The target is a bacterial SnoaL-like domain-containing protein: MTKSEIAKAFSNGEFEKTYDFIAENAEWIVIEEDKFTGKQAIIDNCEKVGSYFKSVTTDFKTLNTIADGNIVVINGTAEFLRDGKRISFVSACDVYEFNDQDNIKTVTSYCIQSK

The starting design is an 84-residue minibinder: SERRRKMKELVEKIYREVDKLITKFEDTQIFELYHTFNGAAEEGSSPEELEKKLLEFIEKYNFKDEEIKALMRRLLEMIRRAEQ

In silico complex, binder last:
Amino acid sequence: MTKSEIAKAFSNGEFEKTYDFIAENAEWIVIEEDKFTGKQAIIDNCEKVGSYFKSVTTDFKTLNTIADGNIVVINGTAEFLRDGKRISFVSACDVYEFNDQDNIKTVTSYCIQSK
Amino acid sequence: SERRRKMKELVEKIYREVDKLITKFEDTQIFELYHTFNGAAEEGSSPEELEKKLLEFIEKYNFKDEEIKALMRRLLEMIRRAEQ
């Protein structure tokens, strides 16, 4: 997978495809909410997020993919529904930094729920 | 199993209550909460086990919002009724 493909899969909740591309010392920073240090901590959180996605109907949209060198930015939205009714909507910007082996070193997520 | 089915039914009712206030939670709080409920449903946990996990969640985040606190009380009541 390319760096952009890895980033897009991760941002769209296709986490399992990305596990082999997460550096052992990677960090996932969710701005204003939490920080996950190390590959296992990131995978553990992916399982929590994936559980939520499986419990609702999800609609992910990628609006922009911007790549330059070791940085990929995924700008997108996620709509979550239960029984055909929107329960939440999130606008997100995820910034990926890759290491020299093209593995994820840092993910910085800016997530804004519509009120 | 009957225990697993009953827990799945309880969890579905809980989800509908949480959905009403979902935008008052941070995303990571929602993910943790739903992971807890999904785990209970998949494993067929007892209502007592689920109550323990929910109380740990409440203590961890120490919510100040009155609507969230009322939601937590309602969820605990639902779980405790299932214990009987």

Two binder helices and their connecting loop face the target's helix from Glu47 to Ser55 and nearby strands bearing Glu33, Arg82, Ile87 and Gln113. All structures and outcomes here are computed predictions, not laboratory measurements.

Binder Glu26 lies against the like-charged target Glu33, and binder Asn38 hydrogen-bonds to target Ser51. Is p.Glu26Lys with p.Asn38Tyr harmful or helpful? Very helpful, the prediction says, and both are carried forward. Lys26 hydrogen-bonds to the target's Glu32 backbone, while Tyr38 rests on target Ser51 and Lys54. Relieved repulsion, broader packing or both may be responsible.

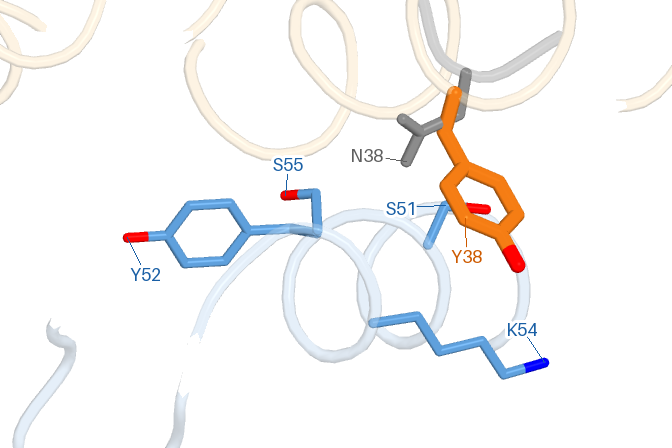
The p.Asn38Tyr mutation, old side chain gray and new orange, with target Ser51 and Lys54 in blue. In every panel, a dashed line is a polar contact in that particular model; a bond that most other predictions lack is treated as absent in the text.

Binder Phe31 touches target Lys48, Val49 and Tyr52. Does the p.Phe31Leu variant bind less well than the best design so far? Yes, far less well, as modelled. Leucine misses Lys48, and binder Ile22, Thr23 and Ile30 lose contacts too, suggesting a wider shift in fit.

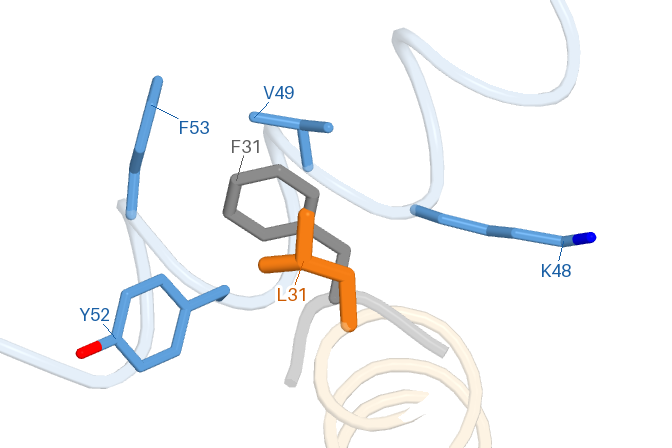
The p.Phe31Leu mutation beside target Lys48, Val49 and Tyr52.

Binder Ile22, in the first helix, meets target Tyr52 and Ile87. Is the p.Ile22Trp variant a stronger or weaker binder? Weaker, by prediction. Tryptophan hydrogen-bonds to Tyr52 and reaches target Gln113 but leaves Ile87, while binder Thr28 loses contacts with target Glu33. The bulky ring probably displaces its surroundings.

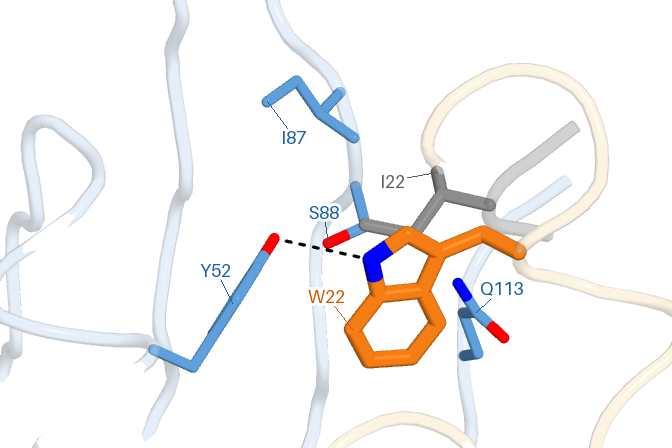
The p.Ile22Trp mutation beside target Tyr52, Ile87 and Gln113.

Binder Thr28 hydrogen-bonds to target Glu33, and binder Tyr38 covers target Ser51 and Lys54. Does binding survive p.Thr28Lys with p.Tyr38Gln intact? No, it is predicted to weaken. Lys28 trades Glu33 for a salt bridge to target Asp34, and Gln38 only grazes the target helix. Either loss could matter.

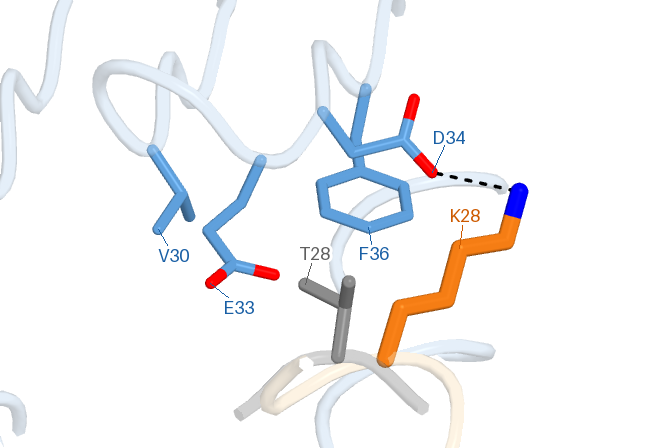
The p.Thr28Lys mutation beside target Glu33 and Asp34.

Binder Asp19 forms a salt bridge with target Arg82, and binder Thr23 touches target Gln113. If p.Asp19Phe and p.Thr23Tyr were the only differences, would binding remain the same? No, predicted binding would fall sharply. The variant cannot be placed reliably on the target, so its contacts offer no explanation.

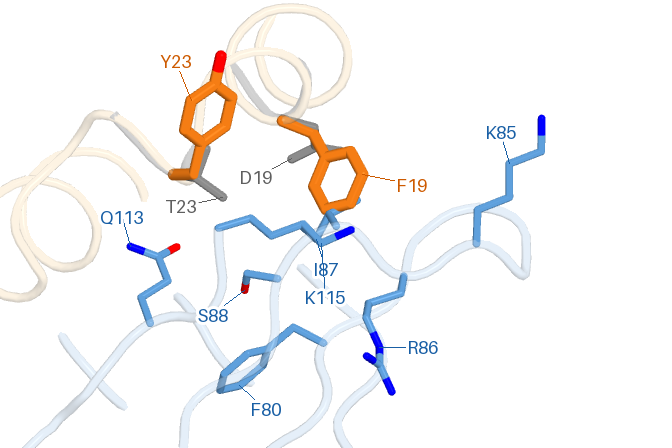
The p.Asp19Phe and p.Thr23Tyr variant laid onto the earlier design's pose, near target Ile87 and Gln113.

Binder Asp27 bonds through its backbone to the like-charged target Glu33, and binder Ile30 leans on target Tyr52. Is p.Asp27Ala with p.Ile30Pro harmful or helpful? Harmful, in the model. Ala27 keeps the backbone bond, but Pro30 makes no lasting contact. Lost packing, or proline straining the second helix, may outweigh any relief of repulsion.

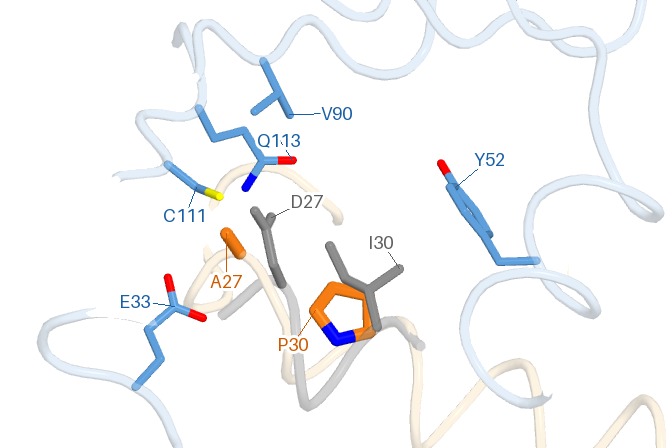
The p.Asp27Ala and p.Ile30Pro mutations beside target Glu33 and Tyr52.

Binder Phe31 and Tyr34 both press against target Tyr52. Does the variant with p.Phe31Ile and p.Tyr34Ile bind less well? Yes, less well, by prediction. Both isoleucines keep the old partners, but binder Ile22 loses Tyr52. These branched side chains may seat the helix differently.

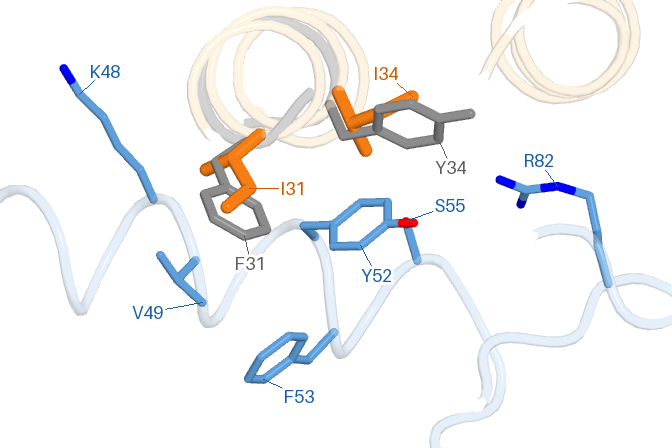
The p.Phe31Ile and p.Tyr34Ile mutations beside target Lys48, Val49 and Tyr52.

Lys26, in the binder's loop, contacts target Glu32 and Glu33. Is the p.Lys26Ser variant a stronger or weaker binder? Neither: it is predicted to be about on par, and lysine stays. Serine merely brushes Glu33, so lysine's charge and contacts seem dispensable.

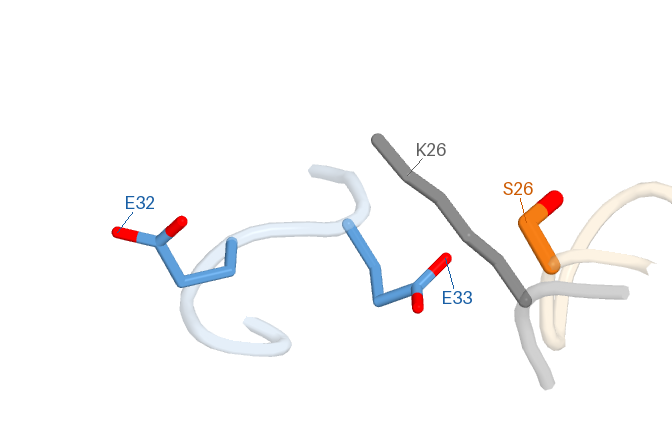
The p.Lys26Ser mutation beside target Glu32 and Glu33.

Binder Asp27 still holds a negative charge near target Glu33. Does binding survive p.Asp27Phe intact? Yes, and it is predicted to improve, so the mutation is kept. Phe27 retains the backbone bond and settles against target Glu33, Val90, Cys111 and Gln113, plausibly replacing repulsion with nonpolar packing.

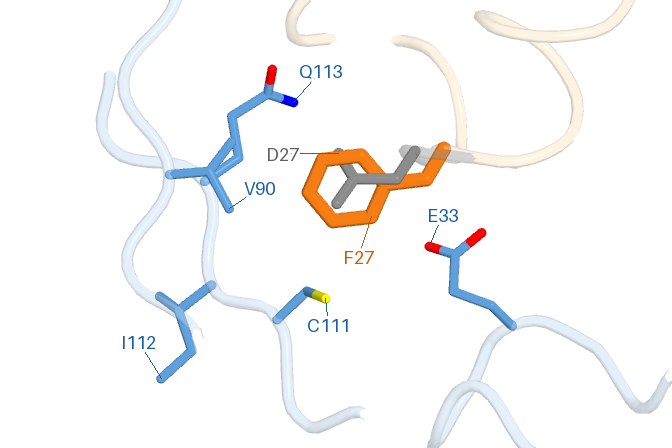
The p.Asp27Phe mutation beside target Glu33, Val90, Cys111 and Gln113.

Binder Tyr34 touches target Tyr52, while binder His35 touches target Lys48 and hydrogen-bonds to Ser51. If p.Tyr34Val and p.His35Gln were the only differences, would binding remain the same? No, computed binding would drop steeply. Val34 keeps Tyr52, but Gln35 loses Ser51 and binder Ile30 slips off Tyr52. The missing bond or the smaller side chain at 34 could be responsible.

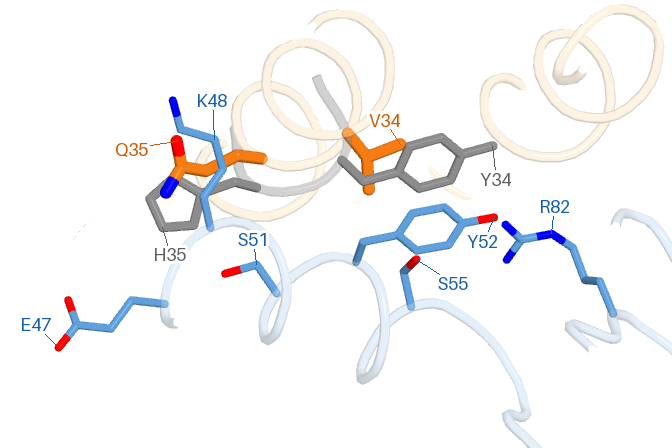
The p.Tyr34Val and p.His35Gln mutations beside target Lys48, Ser51 and Tyr52.

Binder Tyr15 spans target Ser55 and Arg82, while binder Phe31 sits on the target helix. Is p.Tyr15Glu with p.Phe31Tyr harmful or helpful? Harmful, the prediction suggests. Glu15 gains a salt bridge to Arg82 but loses Ser55, and Tyr31 keeps the same partners. The cost may lie in the lost ring at 15 or the added hydroxyl at 31.

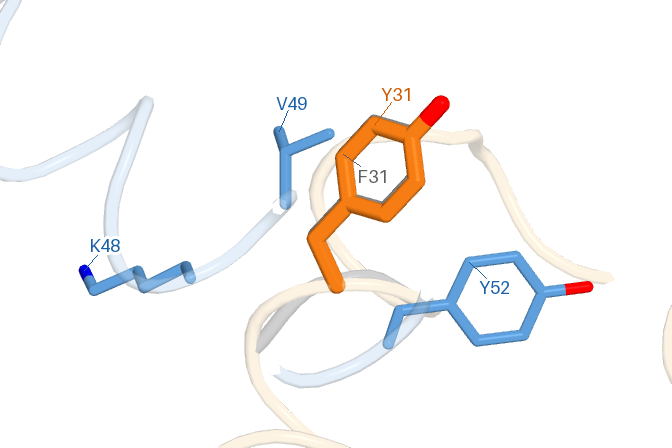
The p.Phe31Tyr mutation beside target Lys48, Val49 and Tyr52.

Binder Phe31 still contacts target Lys48, Val49 and Tyr52. Does the p.Phe31Ala variant bind less well? No, it is predicted to bind far better, becoming the best design so far. Ala31 keeps Lys48 and Val49, and binder Phe27 moves onto target Val49, Tyr52 and Phe53. Binder Phe25 and Lys26 gain hydrogen bonds to target Gln113 and Glu32, respectively. Alanine seems to make room for the Phe27 ring, which the earlier leucine variant lacks.

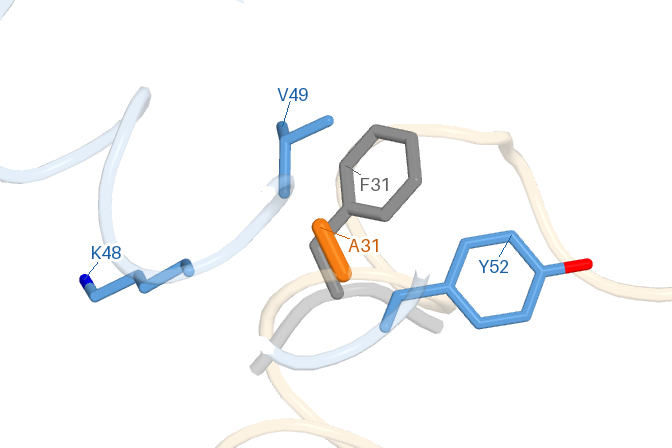
The p.Phe31Ala mutation beside target Lys48, Val49 and Tyr52.

Binder Tyr15 rests on target Ser55 and Arg82. Is the p.Tyr15Ile variant a stronger or weaker binder? Much weaker, as computed. Isoleucine hardly reaches Arg82, and binder Tyr38 abandons target Ser51 and Lys54 to hydrogen-bond with that arginine. The Tyr15 ring probably fills this space and helps position Tyr38.

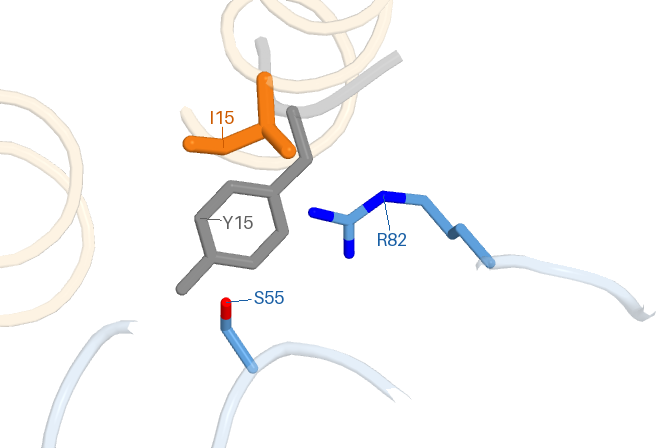
The p.Tyr15Ile mutation beside target Ser55 and Arg82.

Binder Phe27 nestles against target Val49, Tyr52 and Phe53, and binder His35 bonds to target Ser51. Does binding survive p.Phe27Asn with p.His35Trp intact? No, predicted binding weakens greatly. Polar Asn27 keeps its backbone bond but leaves the hydrophobic patch, and Trp35 touches Ser51 without hydrogen-bonding. Both may contribute.

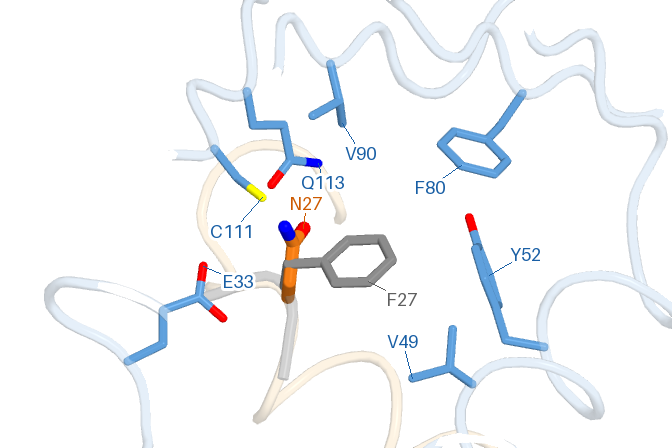
The p.Phe27Asn mutation beside target Glu33, Val49 and Tyr52.

Binder Thr28 now fits against target Val30 and Phe36 and hydrogen-bonds to Glu33. If p.Thr28Lys were the only difference, would binding remain the same? No, modelled binding would decrease sharply. Lysine keeps the backbone bond and pairs with target Asp34, but threonine's packing and side-chain bond vanish, along with the binder loop's hydrogen bonds. A snug fit apparently matters more here than a salt bridge.

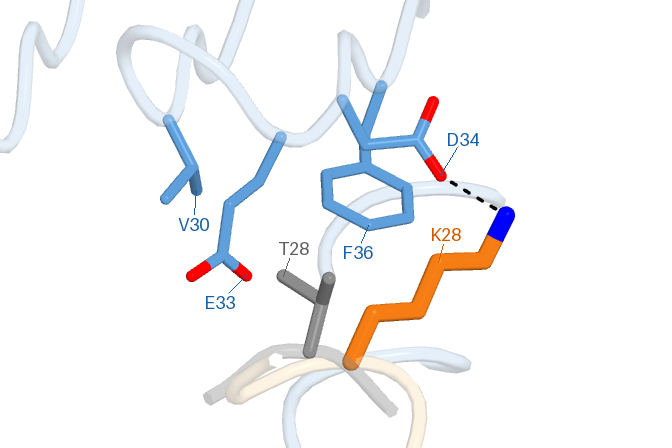
The p.Thr28Lys mutation beside target Val30, Glu33, Asp34 and Phe36.

Binder Asp19 touches target Ile87 and pairs with target Arg82. Is p.Asp19Val harmful or helpful? Very harmful, by prediction. Valine retains only Ile87. Binder Glu12 forms a salt bridge with Arg82 instead, but seemingly cannot replace the charge at 19.

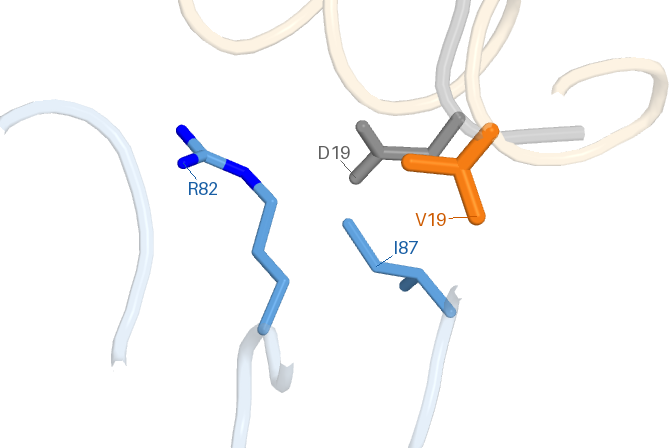
The p.Asp19Val mutation beside target Arg82 and Ile87.

Binder Ile22 now contacts target Tyr52, Ile87 and Ser88. Is the p.Ile22Met variant a stronger or weaker binder? Far weaker, in the model. Methionine loses only Ser88, which hardly explains so large an effect, though its flexibility may add a cost.

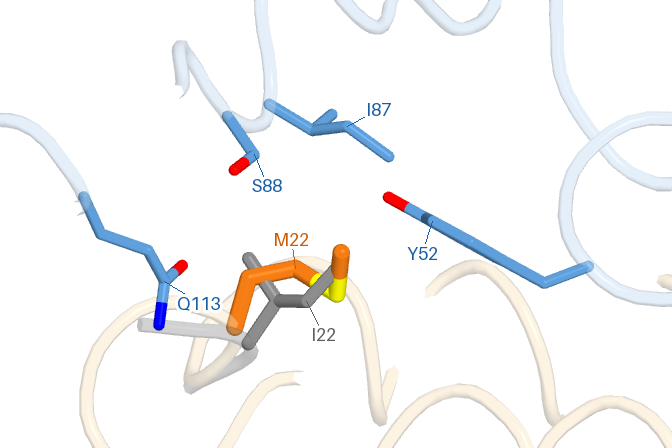
The p.Ile22Met mutation beside target Tyr52, Ile87 and Ser88.

Binder Phe27 and Ile30 both lean on target Tyr52. Is the variant with p.Phe27Trp and p.Ile30Ser expected to bind less well? Yes, far less well. Trp27 exchanges target Val49 for Phe80, and Ser30 finds no stable partner. An oversized ring or lost nonpolar cover on Tyr52 could explain it.

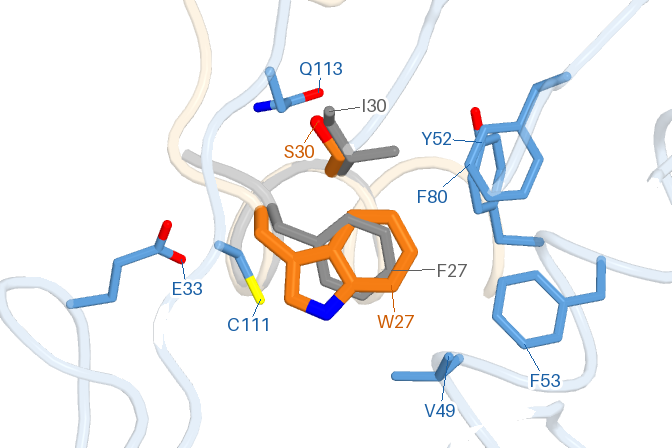
The p.Phe27Trp and p.Ile30Ser mutations beside target Val49, Tyr52 and Phe80.

Binder Phe27 touches target Val49, Tyr52 and Phe53. Does binding survive p.Phe27Val intact? Yes, predicted binding is about unchanged, and phenylalanine stays. Valine keeps the backbone bond to target Glu33 and contacts Cys111 and Gln113 instead, suggesting that a smaller hydrophobic residue can find comparable packing.

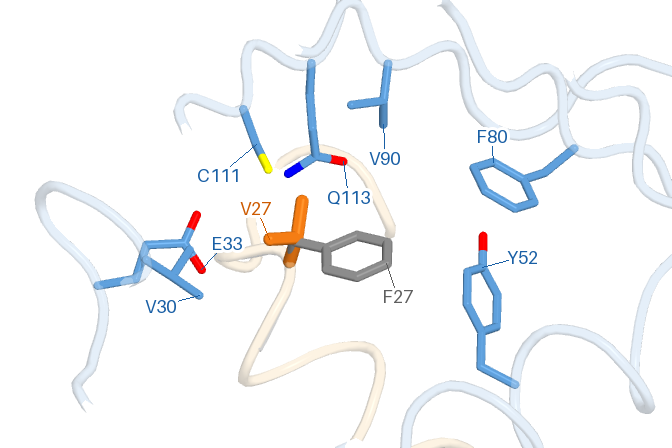
The p.Phe27Val mutation beside target Glu33, Cys111 and Gln113.

The best design overall, predicted to bind far better than the start, carries p.Glu26Lys, p.Asp27Phe, p.Phe31Ala and p.Asn38Tyr: SERRRKMKELVEKIYREVDKLITKFKFTQIAELYHTFYGAAEEGSSPEELEKKLLEFIEKYNFKDEEIKALMRRLLEMIRRAEQ

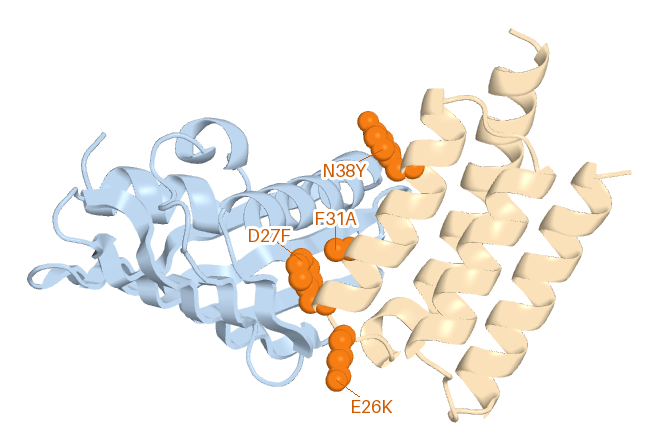
The final complex, target pale blue and binder pale orange, with side chains that differ from the start as orange spheres.

What does this target want from a binder? On the binder's first helix, the predictions favor tyrosine at 15 and aspartate at 19 against target Arg82, and isoleucine at 22 between target Tyr52 and Ile87. Loop position 26 accepts lysine or serine. On the second helix, they favor hydrophobic phenylalanine or valine at 27, threonine at 28 for target Glu33, and a small alanine at 31. Binder Ile30, Tyr34, His35 and Tyr38 line the target helix, though their support comes only from paired mutations.

The predictions argue against acidic side chains near target Glu33, longer side chains at binder position 22, and new salt bridges bought at the expense of close packing.